We begin with a nanobody sitting against an engulfment and cell motility protein 2-like target, possibly a single domain of that protein.

The target sequence: MPPPPPPPDIVKVAVEWPGANAQLLEFDQKRPLVSIIKEVCDGWSLPNPEYYTLRYADGAQLYITEQTRGDIKNGTILQLAVSPVGLG

The starting nanobody: QVQLVESGGGLVQAGDSLRLSCAASGRTSSLFAMAWFRQAPGKEREFVAAIRLRGGFTYYADSVRGRFTISKDNAKNTVNLRMNSLKSEDTAIYYCAATDSYNVLAIYDSNGEKYWGQGTQVTVSS

The predicted pose of the binder on its target:
Amino acid sequence: MPPPPPPPDIVKVAVEWPGANAQLLEFDQKRPLVSIIKEVCDGWSLPNPEYYTLRYADGAQLYITEQTRGDIKNGTILQLAVSPVGLG
Amino acid sequence: QVQLVESGGGLVQAGDSLRLSCAASGRTSSLFAMAWFRQAPGKEREFVAAIRLRGGFTYYADSVRGRFTISKDNAKNTVNLRMNSLKSEDTAIYYCAATDSYNVLAIYDSNGEKYWGQGTQVTVSS
């Protein structure tokens, strides 16, 4: 069987924030995570994007890292969250 | 199998408010989200609003943001759409939808796998 095709570089995701309208955006695997987080923060007029990170919206709510970002698929639902390492 | 029954549609004047309700029955325990779509004459069915049944996160089309509010009543397996400041372009058949798929495309895409109600007519006269 031929190998599976490489995952697409750009997928559609939703990002959720409590009390706000969720954002639908393109998650580009080639963009730094900090840039994507800034775009999300800008959509809700949240200052200080360095205070935030992304996590899956499922029950386990695993945080997105540079090592795990490639697992994000088309249609994935993410949440913006205050960084668990603290503000800094 | 899930059954969805909409109610609350009607004829109103521009600027009025309406409240639509959608009651879900059957195998509802696996439902992930419920949503409203609408279809105006000669147009394709379009997404209006959705709510995740766990967590209550809401999703709105740009055209209704700030005017429409989706909410859920967990005790009754019901979602409501409060429609304020209605305009003639809001005239459509409004459909309730539900999905058990954990995927945002199942929420937004009218062609995604969903359970559908039969629809309720909203008519906004100028």

Every structure and every change in binding here comes from computation, with nothing measured. Numbering runs sequentially along each chain, rather than by an antibody scheme.

The nanobody makes most of its contacts through CDR2 and CDR3. In CDR2, R52, F57 and Y59 gather around the target's E16, with R52 forming a salt bridge and Y59 a hydrogen bond. The backbones of binder T58 and framework Y60 hydrogen-bond to target A22 and N21, respectively.

In CDR3, Y102 reaches the target loop at A57 and D58, N103 and L105 lie against target N74 and G75, and Y108 rests on target L24. Binder V104 sits among the target's A14, L24 and I77, its backbone bonded to that of G75. From CDR1, F32 also meets target I77. This design is our first baseline.

## Round 1

We start with F57N/V104L/Y108R, and predicted binding is far weaker. In the baseline, F57 covers target E16, W17, P18 and Q79, while V104 and Y108 share target L24. The variant cannot be placed reliably, so its contacts are unknown. Losing two aromatic faces may be costly, as may the bulkier leucine.

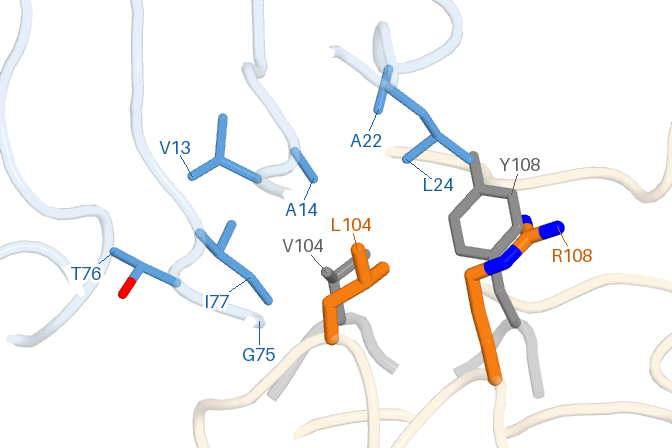
V104L and Y108R near target A14, L24 and I77, with old side chains gray, new ones orange and target residues blue. Throughout, dashed lines are the polar contacts of just the one model drawn; some don't hold up in repeat predictions, and the text doesn't count them.

## Round 2

With Y59I/N103L/V104S, the modelled interface deteriorates sharply. No dependable binding arrangement emerges, but chemistry suggests why. Isoleucine and leucine cannot supply the side-chain hydrogen bonds to target E16 and N74, and serine brings a hydroxyl to the nonpolar patch that valine covers.

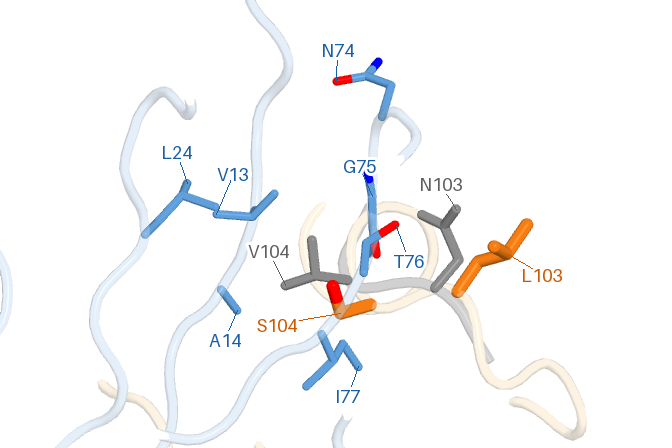
V104S and N103L, overlaid on the baseline pose, near target A14, N74, G75 and I77.

## Round 3

Next comes F57Y/Y102D, and the modelled interaction gets stronger. Y57 still lies against target E16 and W17, though no longer against P18 and Q79. D102 gives up tyrosine's hydrogen bonds to the backbone of target A57 and D58, and only grazes G75 and I77. Meanwhile, binder L105 gains contact with target K12. With so much contact lost, the gain is not readily explained. Both replacements enter the baseline.

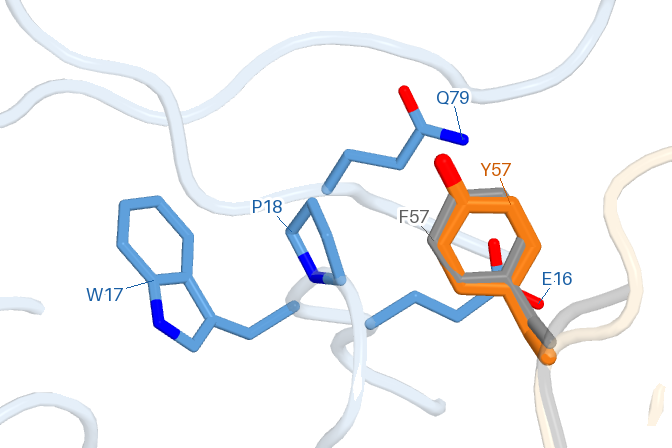
F57Y beside target E16, W17, P18 and Q79.

## Round 4

R52D/Y57F/D102F is predicted to be very damaging. Aspartate puts a negative charge where arginine pairs with the target's negative E16, so repulsion is a plausible cause. With three replacements and no trustworthy structure, that remains an inference.

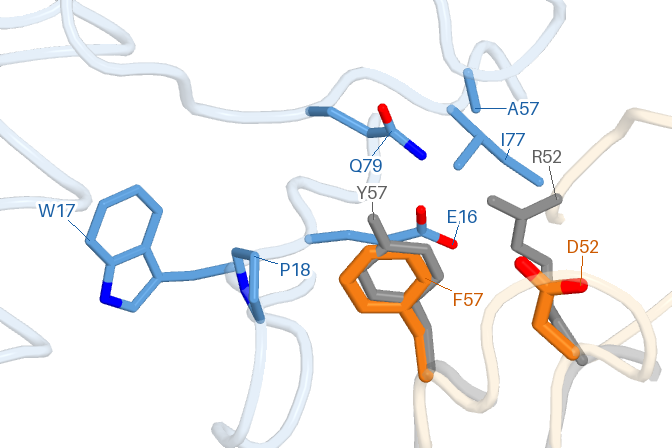
Y57F and R52D around target E16, W17 and P18.

## Round 5

For D102Y/V104L/Y108W, predicted binding is much weaker. L104 keeps valine's contacts with target A14, G75 and I77, and W108 stays on target L24. However, the restored Y102 finds no lasting partner, and binder N103 loses its hydrogen bond to target N74. Perhaps the larger side chains nudge CDR3 out of position.

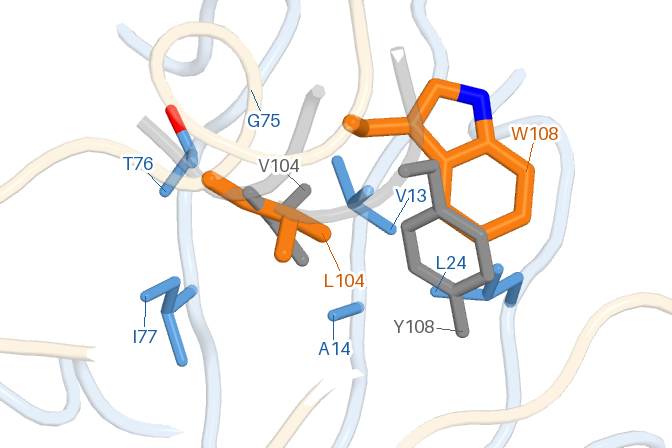
V104L and Y108W against target A14, L24, G75 and I77.

## Round 6

Now take R52L/Y57L/V104Y: the modelled interaction gets far weaker. Where this variant sits is uncertain. Leucine cannot replace the salt bridge to target E16, and tyrosine may be too large for valine's place beside target A14, G75 and I77.

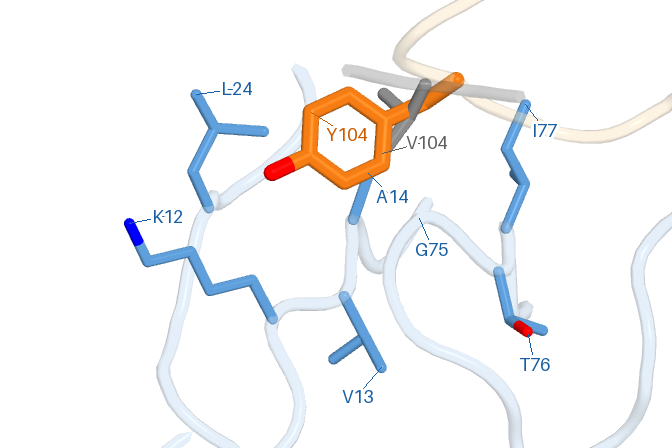
V104Y near target A14, L24, G75 and I77.

## Round 7

R52Y/Y57R/T58M changes only CDR2, and the modelled interface deteriorates greatly. The loop still carries an arginine, now at 57, yet the nanobody finds no convincing placement. This suggests that a positive charge somewhere near target E16 may be no substitute for the particular geometry of R52.

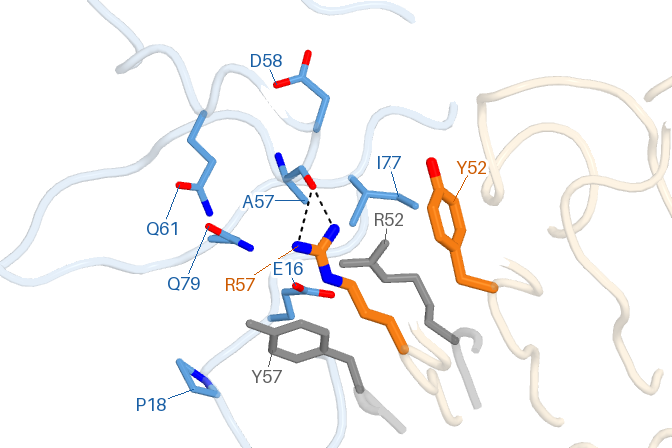
Y57R and R52Y with target E16, P18, D58 and Q79.

## Round 8

With Y57F/Y59F/N103L, predicted binding falls steeply. The new contacts cannot be read with confidence. Phenylalanine at 57 fits the starting complex, so suspicion falls more on the other replacements, which remove the groups that hydrogen-bond to target E16 and the backbone of N74.

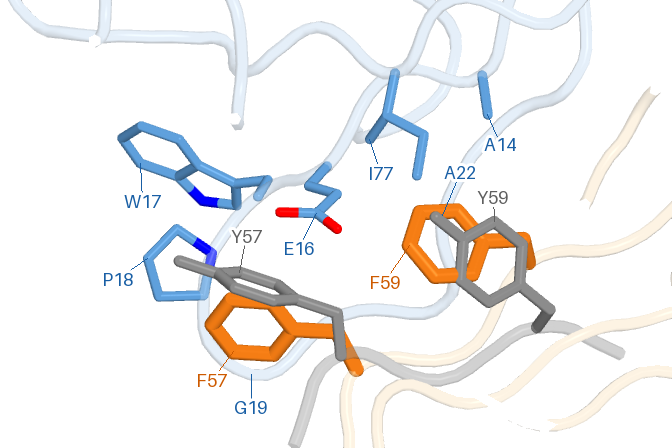
Y59F and Y57F near target A14, E16, W17 and A22.

## Round 9

The pair R52F/V104G is predicted to be severely damaging. Phenylalanine has no charge to offer target E16, and glycine has no side chain to cover target A14 and I77. Both loops probably lose an anchor, although the resulting structure is too uncertain to show it.

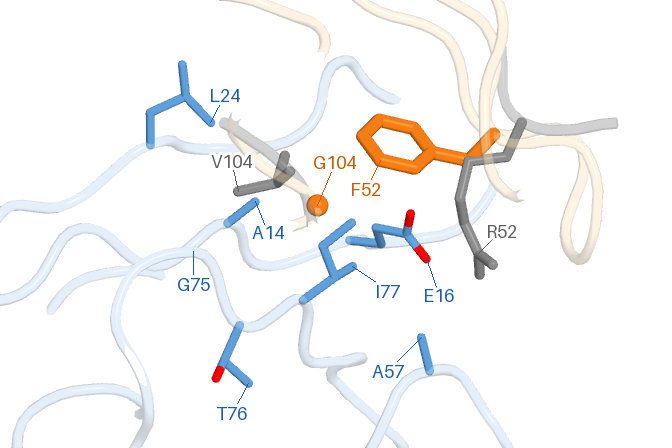
V104G and R52F with target A14, E16, G75 and I77.

## Round 10

After R52G/L105F, the modelled interaction is much weaker. Glycine removes the salt bridge to target E16, while phenylalanine puts a rigid ring where leucine meets target K12, N74 and G75. We get no reliable complex, and cannot tell whether the ring adds to the harm.

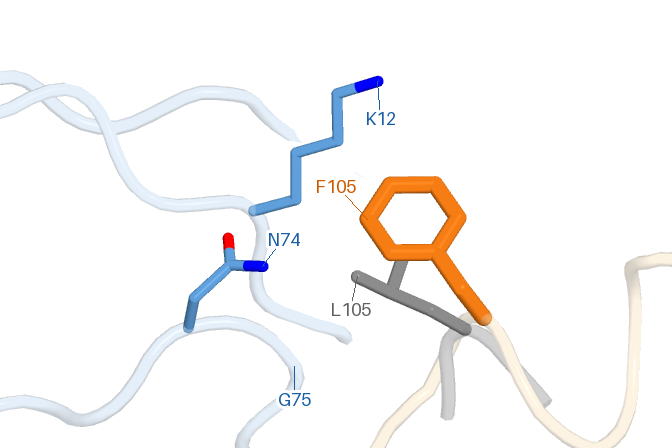
L105F beside target K12, N74 and G75.

## Round 11

L105S/Y108W makes predicted binding far weaker. S105 loses leucine's hold on target K12, N74 and G75, and binder Y59 comes away from target A14. W108 touches target L24 just as tyrosine does. The missing leucine is the simplest explanation, but tryptophan also features in round 5 and may share the blame.

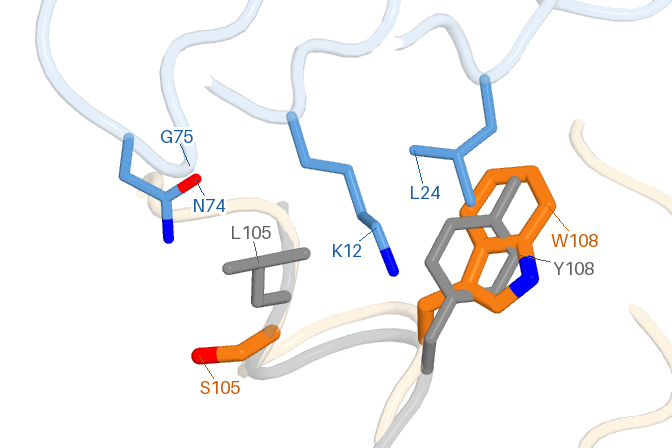
L105S and Y108W near target K12, L24, N74 and G75.

## Round 12

On making Y57Q/Y59R/Y108F, we see the modelled interface deteriorate badly. The baseline's two CDR2 tyrosines together cover target A14, E16, W17 and A22. Flexible polar side chains may fit that surface poorly, even though arginine could in principle pair with E16. The variant's own contacts remain unresolved.

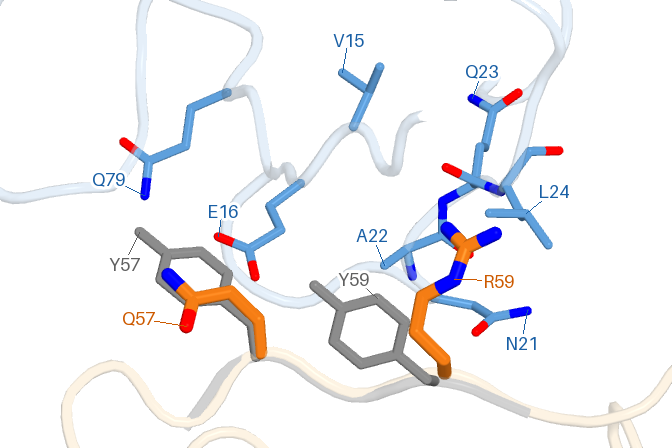
Y59R and Y57Q, overlaid on the baseline pose, near target E16, A22 and Q79.

## Round 13

D102R/Y108I/E113Q changes only CDR3 and is predicted to be advantageous. R102 brushes target D58, G75 and I77, while position 113 stays clear of the target. I108 touches target L24 more lightly than tyrosine does, and binder V104 regains a contact there that the previous baseline lacks.

Removing two negative charges and adding a positive one may suit a surface bearing E16 and D58, but we cannot credit any single replacement. All three join the baseline.

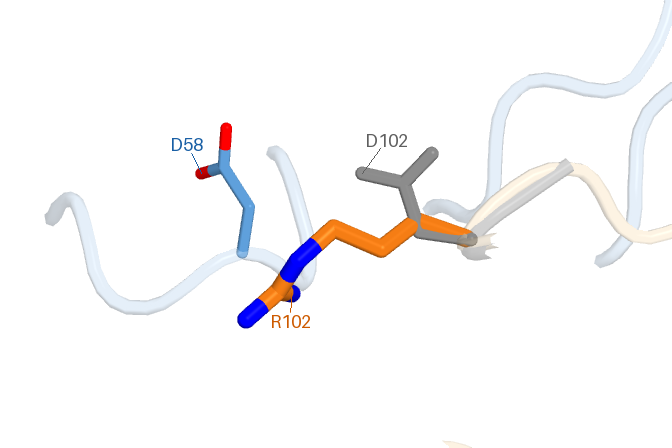
D102R beside target D58.

## Round 14

With Y57F/N103S/I108Y, the modelled interaction gets much weaker. F57 adds contact with target P18, and Y108 settles back onto target L24. But binder V104 loses L24, and the shorter S103 drops the hydrogen bond to target N74, merely skimming G75. Those losses appear to outweigh the added aromatic contact.

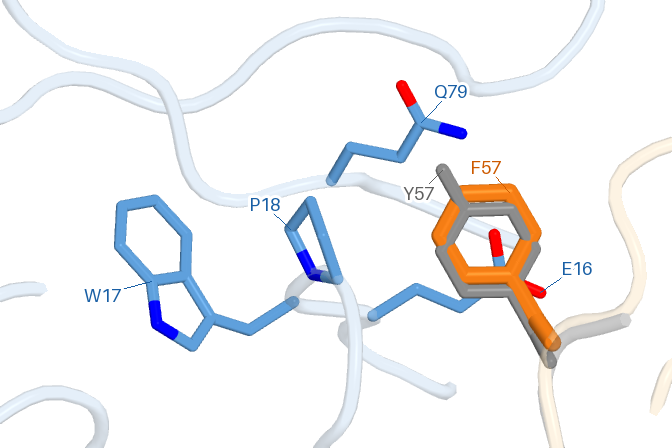
Y57F against target E16, W17, P18 and Q79.

## Round 15

Y59F/N103Q/V104T is predicted to be highly damaging. Each replacement is chemically modest, yet together they leave no well-defined complex. Phenylalanine lacks the hydroxyl that bonds to target E16, glutamine moves the amide that bonds to target N74, and threonine brings polarity toward target A14, L24 and I77. Any of these could matter.

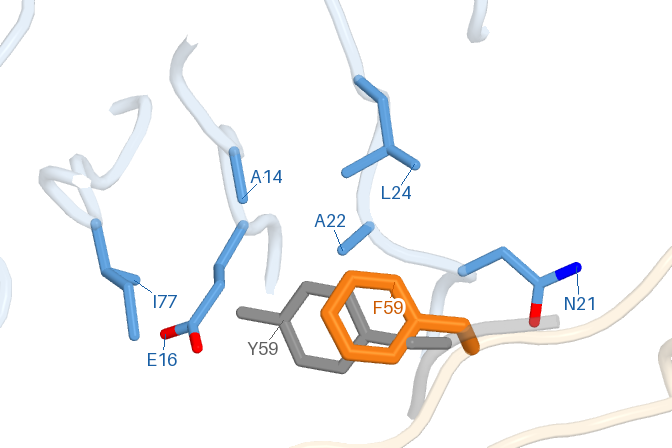
Y59F near target A14, E16, A22 and L24.

## Round 16

We turn to F32Y/T58L/I107V, and the modelled interface improves. Y32 keeps its contact with target I77 and adds a hydrogen bond to D58. L58 trades threonine's hydrogen bond with target N21 for contact with G19, preserving the backbone bond to A22. V107 loses a faint touch on target I77, and binder Y57 gains target P18.

The new hydroxyl and a closer fit along the target loop are both plausible contributors. We carry all three replacements forward.

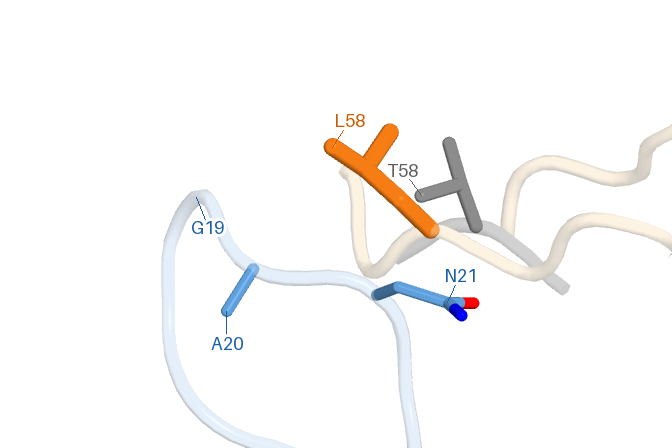
T58L beside target G19, A20 and N21.

## Round 17

For Y57L/L58H/I108L, predicted binding is far weaker. The baseline's Y57 covers target E16, W17 and P18 and hydrogen-bonds to Q79, whereas leucine retains only E16. H58 loses the backbone bond to target A22. Nearby, binder R52 fits less closely against target E16, Y59 leaves target A14, and Y60 loses its bond to target N21. CDR2 seems to loosen as a whole, and L108's firmer contact with target L24 does not compensate.

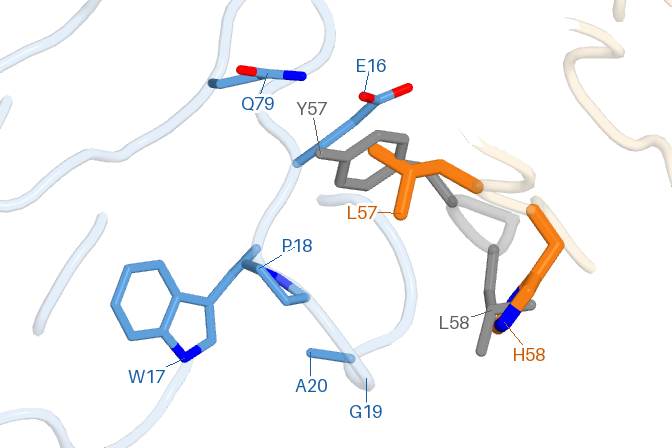
Y57L and L58H near target E16, W17, P18, G19 and Q79.

## Round 18

With R52N/Y59S/L105Q, the modelled interaction weakens drastically. The baseline's R52 bridges to both E16 and D58 on the target, which neutral asparagine cannot do. Serine is probably too short for tyrosine's bond to E16, and glutamine makes the side chain by target K12, N74 and G75 polar. No credible placement is available to check these explanations.

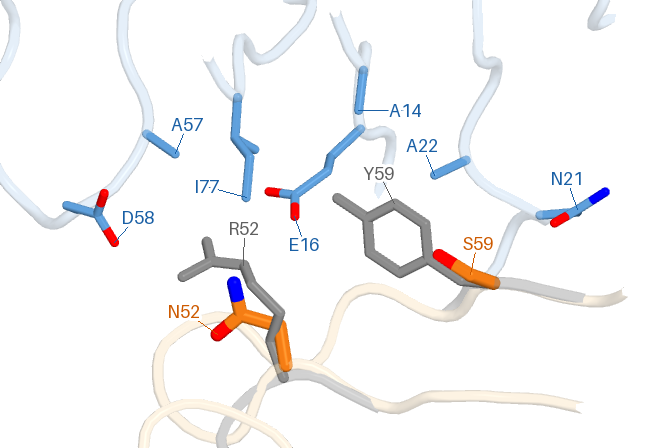
Y59S and R52N, overlaid on the baseline pose, near target A14, E16 and D58.

## The design and its target

The best design overall comes from round 16, and its predicted binding is far stronger than at the start. It carries F32Y/F57Y/T58L/Y102R/I107V/Y108I/E113Q.

Its sequence: QVQLVESGGGLVQAGDSLRLSCAASGRTSSLYAMAWFRQAPGKEREFVAAIRLRGGYLYYADSVRGRFTISKDNAKNTVNLRMNSLKSEDTAIYYCAATDSRNVLAVIDSNGQKYWGQGTQVTVSS

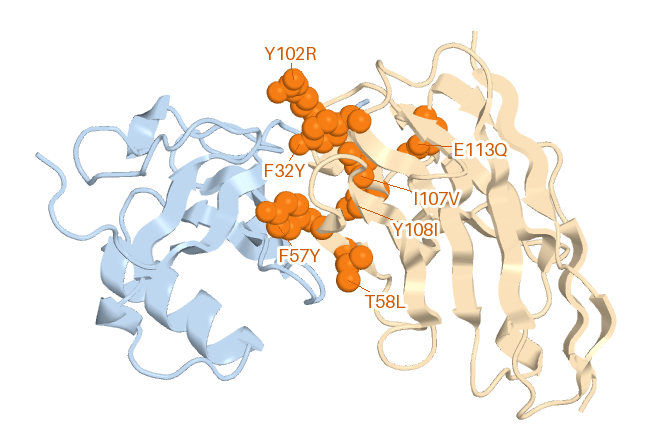
The whole final complex, with the target pale blue, the binder pale orange and side chains that differ from the start as orange spheres.

So what does this target want? Since replacements always come in groups, our reading of each position is an inference. Around the target's acidic E16 and D58, the predictions favor positive charges and hydrogen-bond donors. In the final model, binder R52 bridges to both, Y59 bonds to E16, and Y32 and R102 engage D58. Tyrosine suits binder position 57, covering target W17 and P18 while bonding to Q79. Leucine at 58 meets target G19 and leaves the backbone bonds to A22 and N21 intact.

In CDR3, the predictions favor asparagine at 103 for the backbone of target N74, a compact, nonpolar valine at 104 for target A14, L24 and I77, and leucine at 105 beside target K12, N74 and G75. Binder position 108 does not need an aromatic ring.

They disfavor combinations that remove the charge of R52, the ring at 57 or the hydrogen-bonding groups of Y59 and N103, as well as those that resize V104 or L105 or make them polar.